# Mutating a nanobody against the phosphatase KdsC

The target is bacterial 3-deoxy-D-manno-octulosonate 8-phosphate phosphatase, KdsC.

Target sequence: MASFHETVEIAKRLKMFLCDVDGVLTDGGIILDGIEGEYKRFDVQDGLGIAMIRQAGLIAGIITGRKSGVVKRRAEELKFDEICQGFFWKEEALEQLLDKHQLRESQIAYIGDDLLDIPVLRRVGLPIAVQNARPEVKASSLYTSSASGGHGAVREIVEWILQLRNQKQEILDHFTKSRE

Starting nanobody, numbered sequentially along its chain: DVQLVESGGGLVQAGGSLRLSCAASGFTFSKYHMYWGRQAPGKGREWVSGIYSRGDDTAYASSVKGRFTISRDNAKNTLYLQMNNLKPEDTALYYCVKAERVILLGPAPDDAIAYWGQGTQVTVSS

The predicted pose of the binder on its target:
């Protein structure tokens, strides 16, 4: 198990924050109306979490095996720098992102919940599971959130990373200061 | 079947150098982090060094940092450990390790998901 000092050093090296969508940004529910309607529920507080990690200088991205207009709309609204949909084999997206941004595996944080996340989790510098993740995913992760996906897990994880980087107060001050 | 075959060990004088190799087969080598571990007589297994699957980052135990260099050649499915300025305390059986779950460059898990080679003996005399 990594020591606190090792975890701080890992967090300080991070340049990219990646997450799964279903079961991470959402609770994993997919509501279908039987024709073309597809609905997902996102947590608003996770949304500010993404703004916070981007303000800290990290590239924010998603990797999902599904193609979803709802996900595209939410990811664009939150200004994710990378929107990787349709990657059933999520390692392919990871390879493309590492090459595109000239990053090292050690500079990546990834949040997953299910077995298809494990190939990514085992390669990144900071592998993270949400509370609702499968046991195998938790076993492949350095940190497991107390909050569940779609219920503030991403926000919790962002704040945890910012605390390790000694950036939390700076980021809070940025978003809470008066504008006039 | 996962196979890890270490070589390059031997007897060397203190202050000398050795280069260990590990030939890997039975898995897609370039998709896994790899590790070196060692076991001195009468002692437990000790993590020595690790390297990310792309070879882009490494880590070392404090006892070997600055003296040992881990590297890999993904085209040849081979892991290396260059050991310089060897000390009698480095005397151990050195193992190549593939672990499926531990993502941090640090102690490899000792659970059923880690594969260890047979080891190659390094003996450092004074």
């Amino acid at each position: 198990m990594a020591s606190f000092h090792e975890t701080v050093e890992i967090a300080k090296r991070l340049k990219m924050f990646l997450c799964d969508v279903d079961g991470v940004l959402t609770d994993g529910g997919i509501i279908l109306d039987g024709i073309e309607g597809e609905y997902k529920r996102f947590d608003v507080q996770d949304g500010l979490g993404i703004a916070m990690i981007r303000q800290a200088g990290l590239i924010a991205g998603i990797i999902t095996g599904r193609k979803s207009g709802v996900v595209k709309r939410r990811a664009e609204e939150l200004k994710f720098d990378e929107i990787c949909q349709g990657f059933f084999w999520k390692e392919e997206a990871l390879e493309q992102l590492l090459d595109k941004h000239q990053l090292r595996e050690s500079q990546i944080a990834y949040i997953g919940d299910d077995l298809l996340d494990i190939p990514v989790l085992r390669r990144v510098g900071l592998p993270i599971a949400v509370q609702n993740a499968r046991p195998e995913v938790k076993a492949s992760s350095l940190y497991t959130s107390s909050a569940s996906g779609g219920h503030g897990a991403v926000r919790e994880i962002v704040e945890w990373i910012l605390q390790l980087r000694n950036q939390k107060q700076e980021i809070l001050d940025h978003f809470t200061k008066s504008r006039e | 079947d996962v196979q890890l075959v270490e070589s390059g060990g031997g007897l060397v004088q203190a202050g000398g150098s050795l280069r260990l190799s590990c030939a890997a087969s039975g898995f897609t080598f370039s998709k896994y982090h790899m590790y070196w571990g060692r076991q001195a007589p009468g002692k437990g297994r000790e993590w020595v060094s690790g390297i990310y699957s792309r070879g882009d980052d490494t880590a070392y135990a404090s006892s070997v940092k600055g003296r040992f260099t881990i590297s890999r050649d993904n085209a040849k499915n081979t892991l290396y450990l260059q050991m310089n300025n060897l000390k009698p305390e480095d005397t151990a059986l050195y193992y190549c390790v593939k672990a499926e779950r531990v993502i941090l460059l640090g102690p490899a898990p000792d659970d059923a998901i880690a594969y260890w080679g047979q080891g190659t003996q390094v003996t450092v005399s004074s």

Every binding call here is computed from a predicted structure, so neither outcomes nor structures are measured.

## Trial 1: isoleucine 103 to glutamate

In the starting nanobody, our first reference, Ile103 of CDR3 rests against the target's Leu121, Arg122, Pro127 and Ser140. The glutamate form is predicted to grip the target less tightly and is set aside. It finds no reliable placement, perhaps because a charge is costly on this partly nonpolar patch.

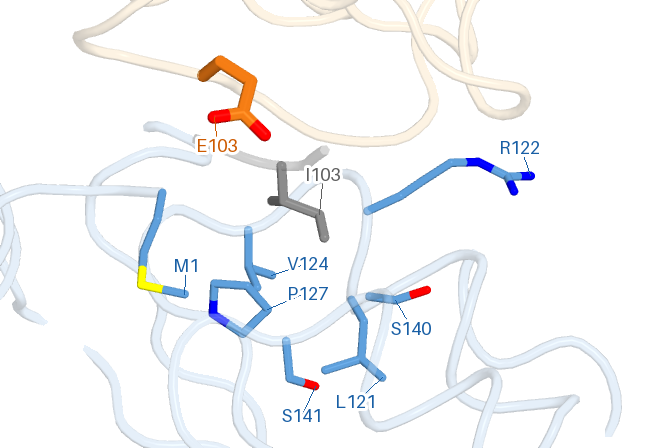
Isoleucine 103 to glutamate on the reference pose, with the old side chain gray, the new one orange and target residues, including Leu121, Arg122 and Pro127, blue. Only one of the repeated predictions is pictured each time, with dashes for its possible hydrogen bonds; the description keeps to bonds found in a majority of the models.

## Trial 2: tyrosine 52 to lysine

Tyr52 in CDR2 lies across target loop residues Glu105, Ser106 and Gly125. The computed binding call for lysine is a loss, so tyrosine stays. The variant's pose is uncertain, but a flexible chain probably substitutes poorly for a broad ring, even with a glutamate nearby.

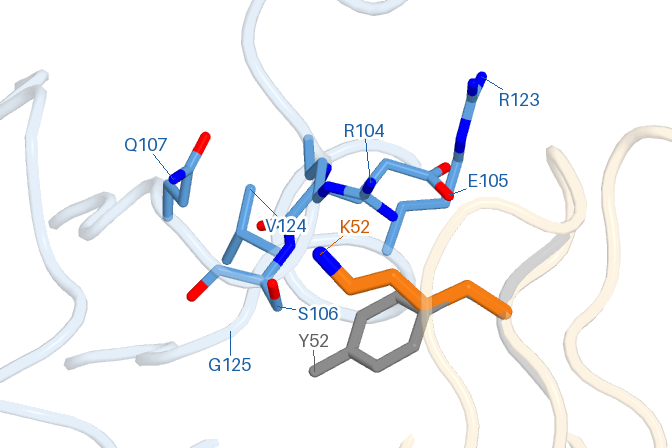
Tyrosine 52 to lysine on the reference pose, beside target Glu105, Ser106 and Gly125.

## Trial 3: tyrosine 52 to serine and arginine 54 to glutamine

Here Tyr52 changes along with its CDR2 neighbor Arg54, which forms salt bridges to target Glu95 and Asp99 and leans on Leu98 and Glu105. Introducing the pair decreases predicted affinity, and the reference stands. No dependable pose emerges. Losing the ring, the charge or both could be responsible.

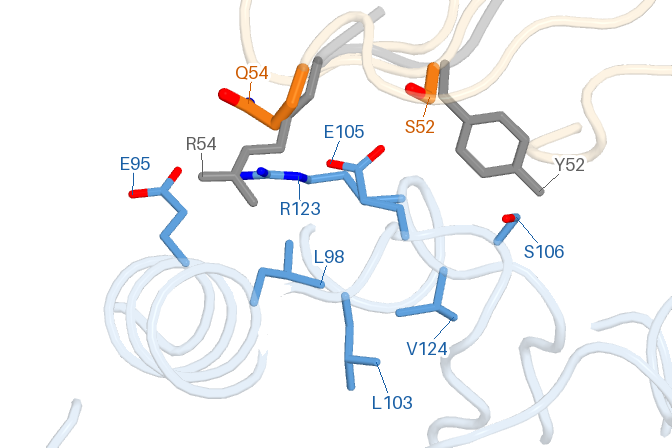
Tyrosine 52 to serine and arginine 54 to glutamine, with target Glu95, Leu98 and Glu105.

## Trial 4: serine 53 to arginine and isoleucine 103 to glycine

Ser53 in CDR2 hydrogen-bonds to target Glu105 and Arg123, while Ile103 covers the patch around target Pro127. These mutations yield a looser predicted binder and are dropped. The complex is poorly defined. Arginine may crowd or repel target Arg123, and glycine removes a packing side chain, but the effects cannot be separated.

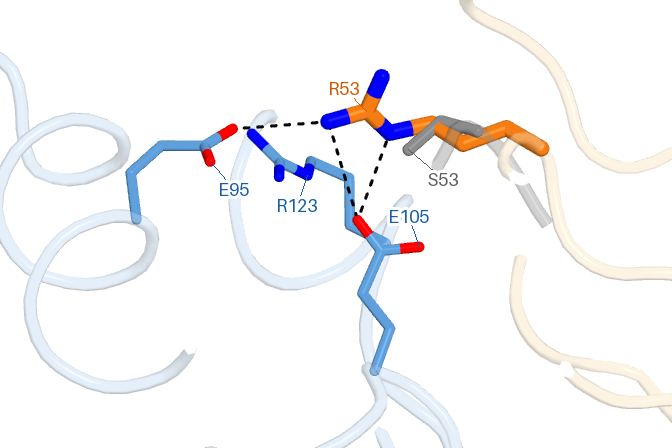
Serine 53 to arginine, with target Glu95, Glu105 and Arg123.

## Trial 5: histidine 33 to tyrosine

His33 in CDR1 hydrogen-bonds to the backbone of target Arg122 and rests on Arg123. The tyrosine form is predicted to grip more tightly and becomes the reference.

Tyr33 itself only grazes target Arg122, but the nanobody shifts. Its Arg101 now meets target Ser140, its Asp56 loses a hydrogen bond to the backbone of target Glu105, and its Leu104 leaves target Ala2 and Leu142. The local contacts do not explain the gain, which may come from this reseating.

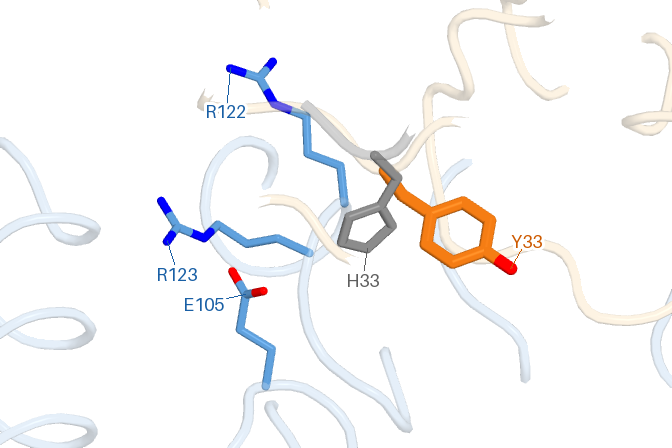
Histidine 33 to tyrosine, with target Glu105, Arg122 and Arg123.

## Trial 6: tyrosine 52 to serine and arginine 54 to histidine

After the shift, Tyr52 still covers target Glu105 and Ser106, and Arg54 still pairs with target Glu95 and Asp99. The computed call is a large loss, so both are retained. The variant has no trustworthy pose. Histidine, shorter and mostly neutral, is unlikely to reproduce the salt bridges, though the missing ring could matter as much.

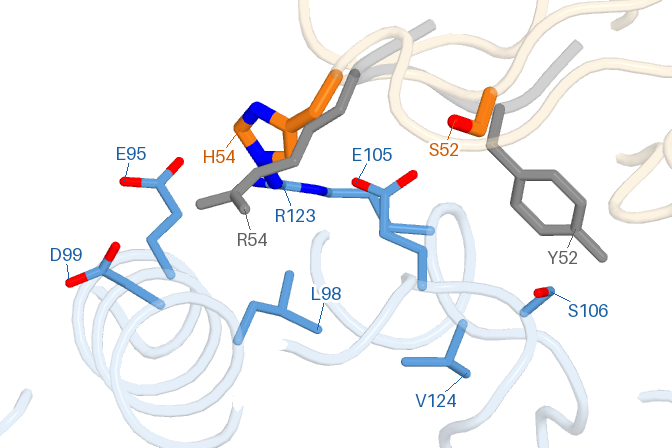
Tyrosine 52 to serine and arginine 54 to histidine, with target Glu95, Asp99 and Glu105.

## Trial 7: isoleucine 103 to valine and glycine 106 to serine

Neither of these CDR3 residues has a stable target contact in the current reference. Introducing both mutations increases predicted affinity, and they are carried forward. Val103 brushes target Glu6, and the binder's Ser106 lightly meets target Met1, Ser3 and Glu6. In CDR2, the Asp56 backbone gains a hydrogen bond to target Arg104. CDR3 may sit better against the target's N-terminal helix, although neither mutation can be credited alone.

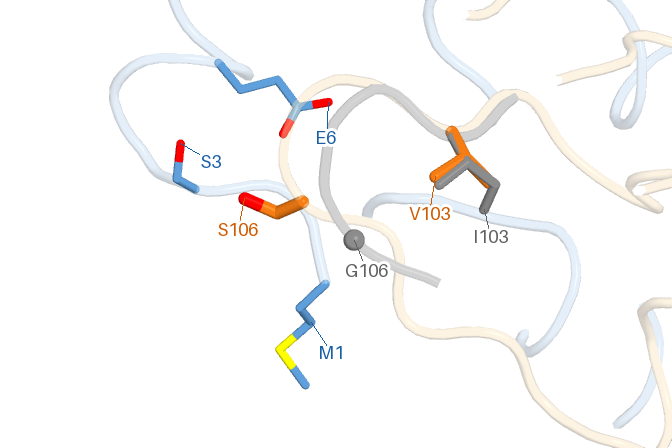
Isoleucine 103 to valine and glycine 106 to serine, with target Met1, Ser3 and Glu6.

## Trial 8: leucine 105 to phenylalanine

Leu105 in CDR3 lies against target Glu6 and hydrogen-bonds to it through its own backbone. Phenylalanine yields a tighter predicted binder, the new reference. The ring stays against Glu6, while the hydrogen bond is no longer seen. A broader surface may help, but the contacts give no clear explanation.

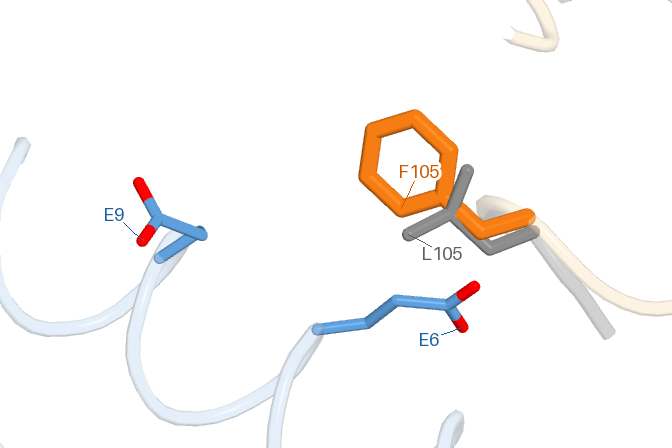
Leucine 105 to phenylalanine, with target Glu6 and Glu9.

## Trial 9: tyrosine 32 to methionine, aspartate 57 to asparagine and glutamate 100 to arginine

Target Arg122 is held by Tyr32 of CDR1, through packing and a hydrogen bond, and by Glu100 of CDR3, through a salt bridge. Asp57 of CDR2 touches target Arg104 and hydrogen-bonds to target Ser106. The mutated form is predicted to grip far less tightly and is discarded. It cannot be placed reliably. Reversing a charge beside Arg122 is a plausible cause, though either other mutation may contribute.

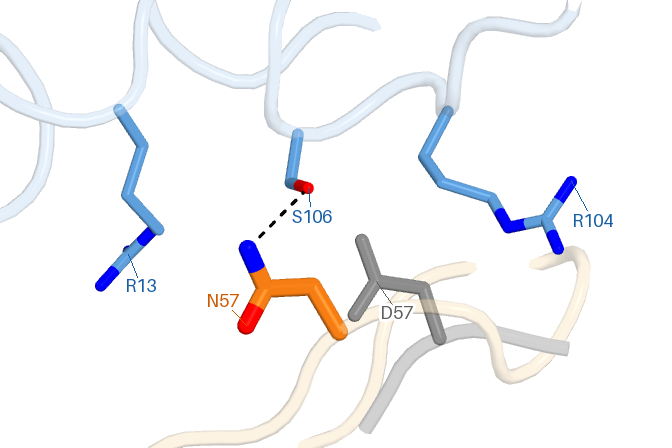
Aspartate 57 to asparagine, with target Arg13, Arg104 and Ser106.

## Trial 10: valine 102 to arginine

Val102 in CDR3 makes glancing contact with target Arg122, Val124, Gly125 and Leu142. The computed call for arginine is a large loss, so valine stays.

Arg102 does settle against target Gly125 and hydrogen-bonds to its backbone. The binder's Tyr52 also picks up target Arg123 and Gly125. However, Asp57 leaves target Arg104, and Arg101 trades target Ser141 and Leu142 for Ala139. Fitting a long, charged side chain into this fairly nonpolar spot probably costs more than the new contacts repay.

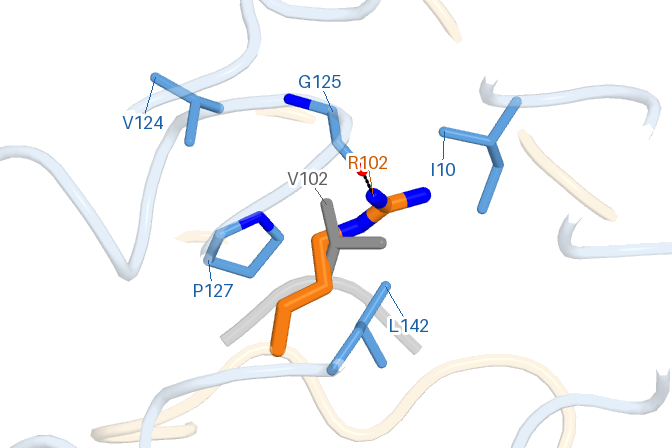
Valine 102 to arginine, with target Gly125, Pro127 and Leu142.

## Trial 11: arginine 54 to tyrosine and leucine 104 to valine

Arg54 bridges to Glu95 and Asp99 on a target helix, and Leu104 in CDR3 touches target Ile10. Introducing these mutations greatly decreases predicted affinity, and neither is kept. The binding mode is unresolved. Tyrosine cannot supply the charge that suits this acidic surface, and valine may also lack leucine's reach.

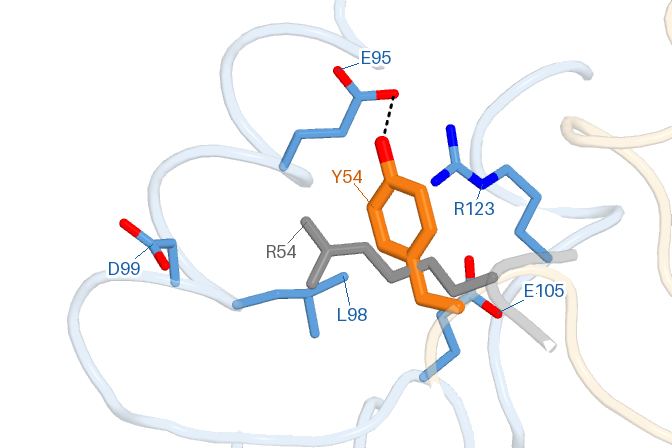
Arginine 54 to tyrosine, with target Glu95, Leu98 and Asp99.

## Trial 12: tyrosine 33 to arginine, aspartate 56 to glycine and proline 107 to glutamate

Tyr33 only skims target Arg122, Asp56 sits near the like charge of target Glu105, and Pro107 in CDR3 has no lasting contact. Together the mutations yield a far tighter predicted binder, which becomes the reference.

Arg33 hydrogen-bonds to the backbone of target Arg122, Arg123 and Val124, at a helix end where exposed carbonyls should welcome a positive charge. Gly56 makes no stable contact but removes a likely repulsion, and Glu107 rests on target Ser3. Any of these could contribute. Elsewhere, Tyr52 spreads onto target Arg123 and Gly125, and Asp57 bonds to the backbone of target Ser106. The binder's Arg101, Leu104 and Phe105 give up packing against target Leu142, Ile10 and Glu6, respectively.

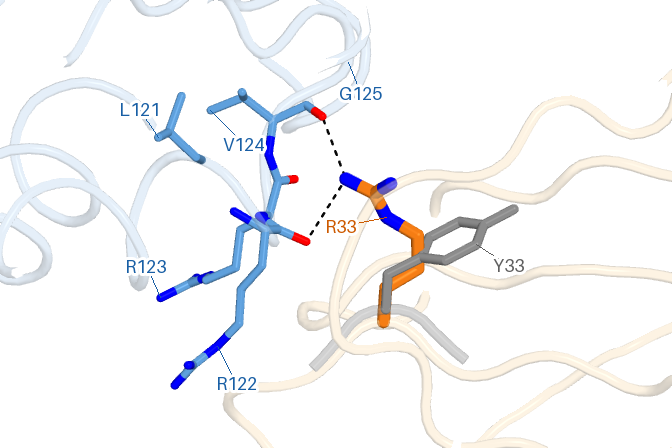
Tyrosine 33 to arginine, with target Arg122, Arg123 and Val124.

## Trial 13: aspartate 57 to tryptophan

Asp57 now lies against target Arg104 and hydrogen-bonds to the side chain and backbone of target Ser106. The tryptophan form is predicted to grip far less tightly, so aspartate remains. No convincing pose appears, and a bulky indole probably fits badly where a small carboxylate accepts hydrogen bonds.

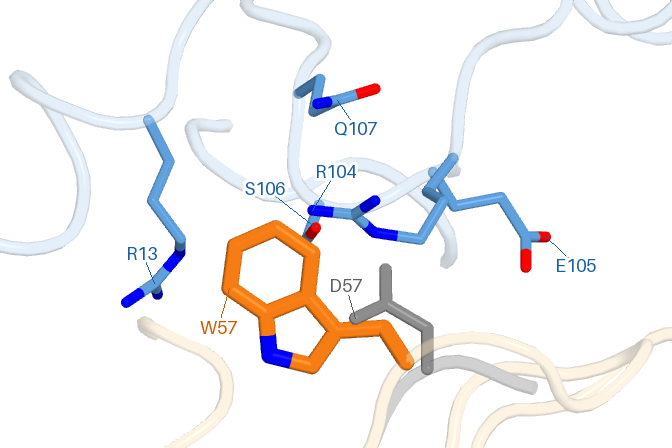
Aspartate 57 to tryptophan on the reference pose, beside target Arg13, Arg104 and Ser106.

## Trial 14: arginine 33 to tyrosine, aspartate 57 to glycine and phenylalanine 105 to valine

Arg33 bonds to the target backbone around Arg123, Asp57 to target Ser106, and the Phe105 backbone to target Glu6. The computed call is a large loss, and the reference holds. The variant's placement is uncertain. Tyrosine 33 serves in earlier references, but restoring it here presumably sacrifices arginine's hydrogen bonds just as the Asp57 side chain disappears. Valine's share is unknown.

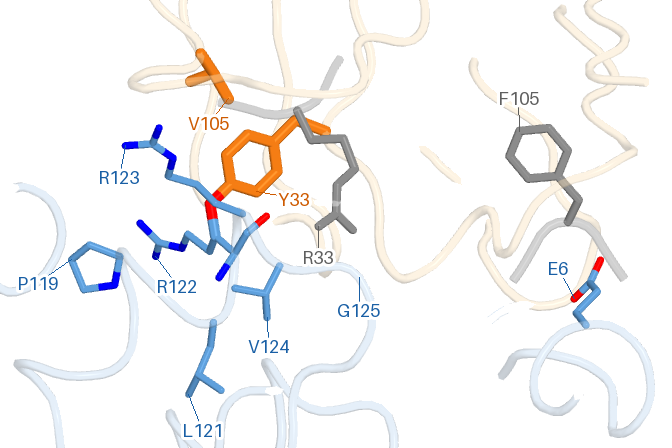
Arginine 33 to tyrosine and phenylalanine 105 to valine, with target Glu6, Arg122 and Arg123.

## Trial 15: serine 53 to tyrosine, leucine 104 to glutamate and serine 106 to methionine

The Ser53 backbone bonds to target Glu105, and Leu104 touches target Glu6 and Leu142. The binder's Ser106 rests on target Ala2 and hydrogen-bonds to Ser3 and Glu6. Introducing the mutations sharply decreases predicted affinity, and all are dropped. Without a reliable pose, the possible causes include crowding by tyrosine, glutamate repelling target Glu6, and loss of the hydroxyl at binder position 106.

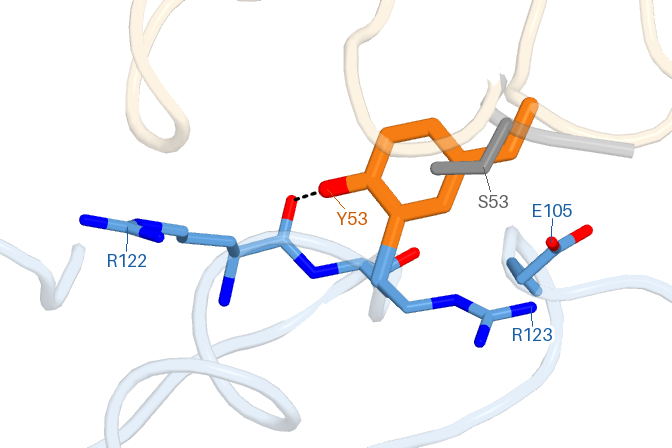
Serine 53 to tyrosine, with target Glu105, Arg122 and Arg123.

## Trial 16: tyrosine 32 to phenylalanine, tyrosine 52 to lysine and arginine 101 to histidine

Tyr32 hydrogen-bonds to target Arg122, and Tyr52 covers target Glu105, Ser106, Arg123 and Gly125. Arg101 bonds to the backbone of target Ala139 and lies on Ser140. This combination yields a far looser predicted binder and is not kept. Its pose is undetermined. Lysine 52 is already unfavorable alone in trial 2, so this says little about the other mutations.

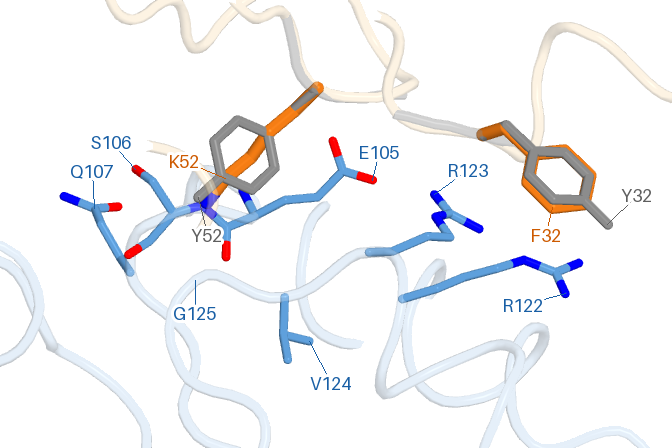
Tyrosine 32 to phenylalanine and tyrosine 52 to lysine on the reference pose, with target Glu105, Ser106 and Arg122.

## Trial 17: arginine 33 to histidine, glutamate 100 to aspartate and phenylalanine 105 to leucine

Arg33 engages the target backbone from Arg122 to Val124, Glu100 now just brushes target Arg122 and Ser140, and the Phe105 backbone bonds to target Glu6. The mutated form is predicted to grip far less tightly, leaving the reference unchanged.

His33 still bonds to target Arg122 and Arg123 but misses Val124. Asp100 grazes target Arg122, and Leu105 has no stable contact. Although Lys31 and Leu104 gain packing on target Glu91 and Ala2, Tyr52 loses target Arg123, Val102 loses target Leu142, and Asp57 loses the backbone of target Ser106. The shorter side chains may collectively loosen the fit.

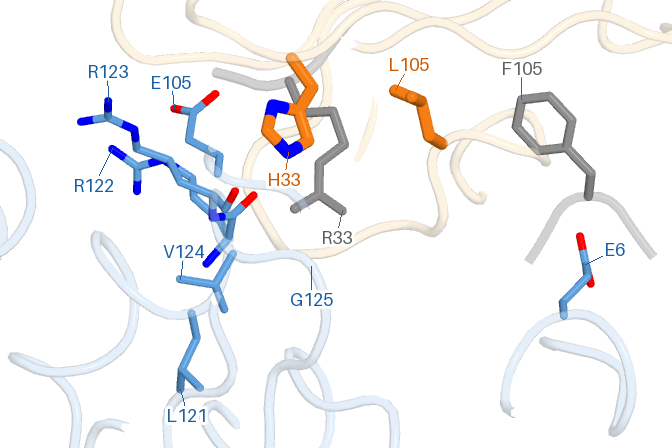
Arginine 33 to histidine and phenylalanine 105 to leucine, with target Glu6, Arg122, Arg123 and Val124.

## Trial 18: tyrosine 52 to phenylalanine, phenylalanine 105 to leucine and serine 106 to aspartate

Tyr52 spans the target surface between Glu105 and Arg123, while the binder's Phe105 and Ser106 both hydrogen-bond to target Glu6. The computed call is a large loss, and the mutations are set aside.

Phe52 keeps most of the packing but loses target Arg123, Leu105 makes no steady contact, and Asp106 puts a negative charge beside target Glu6. The binder's Arg33, Asp57 and Arg101 lose bonds to the target backbone at Arg123, Ser106 and Ala139, respectively, while Leu104 gains target Ala2. Repulsion from Glu6 is a likely contributor, though it is not tested alone.

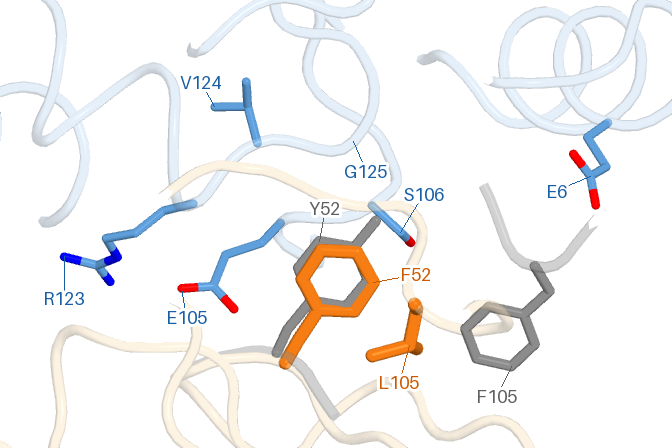
Tyrosine 52 to phenylalanine and phenylalanine 105 to leucine, with target Glu6, Glu105 and Arg123.

## What the predictions favor

The best design is the one from trial 12, with a confidently modelled interface and far stronger predicted binding than the start. It carries histidine 33 to arginine, aspartate 56 to glycine, isoleucine 103 to valine, leucine 105 to phenylalanine, glycine 106 to serine and proline 107 to glutamate.

Final nanobody: DVQLVESGGGLVQAGGSLRLSCAASGFTFSKYRMYWGRQAPGKGREWVSGIYSRGGDTAYASSVKGRFTISRDNAKNTLYLQMNNLKPEDTALYYCVKAERVVLFSEAPDDAIAYWGQGTQVTVSS

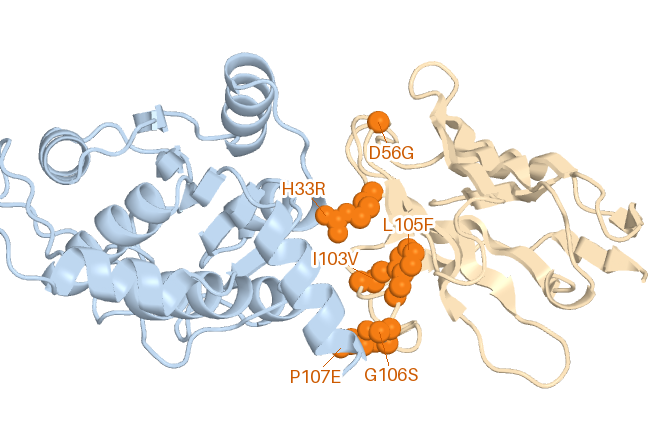
The final complex, with the target pale blue, the binder pale orange and side chains that differ from the start as orange spheres.

In CDR1, the predictions favor arginine at 33 against the target backbone from Arg122 to Val124, although it arrives with Gly56 and Glu107 and is never isolated. Beside it, Tyr32 holds target Arg122, and the untested Lys31 pairs with target Glu91. In CDR2 they favor tyrosine at 52, a small residue at 53, arginine at 54 facing target Glu95 and Asp99, and a compact hydrogen-bond acceptor, aspartate, at 57.

In CDR3, the favored design sets Arg101 against target Ala139 and Ser140, and nonpolar Val102 and Leu104 against target Leu142. Phenylalanine is preferred over leucine at 105, and a small hydroxyl at 106 suits the target's N-terminal helix.

The clearest things to avoid, each a predicted loss on its own, are lysine at 52, tryptophan at 57, arginine at 102 and, in the starting pose, glutamate at 103. Combined mutations argue more tentatively against removing the charge at 54, adding bulk at 53, putting a positive charge at 100, or placing acids at 104 or 106 beside target Glu6.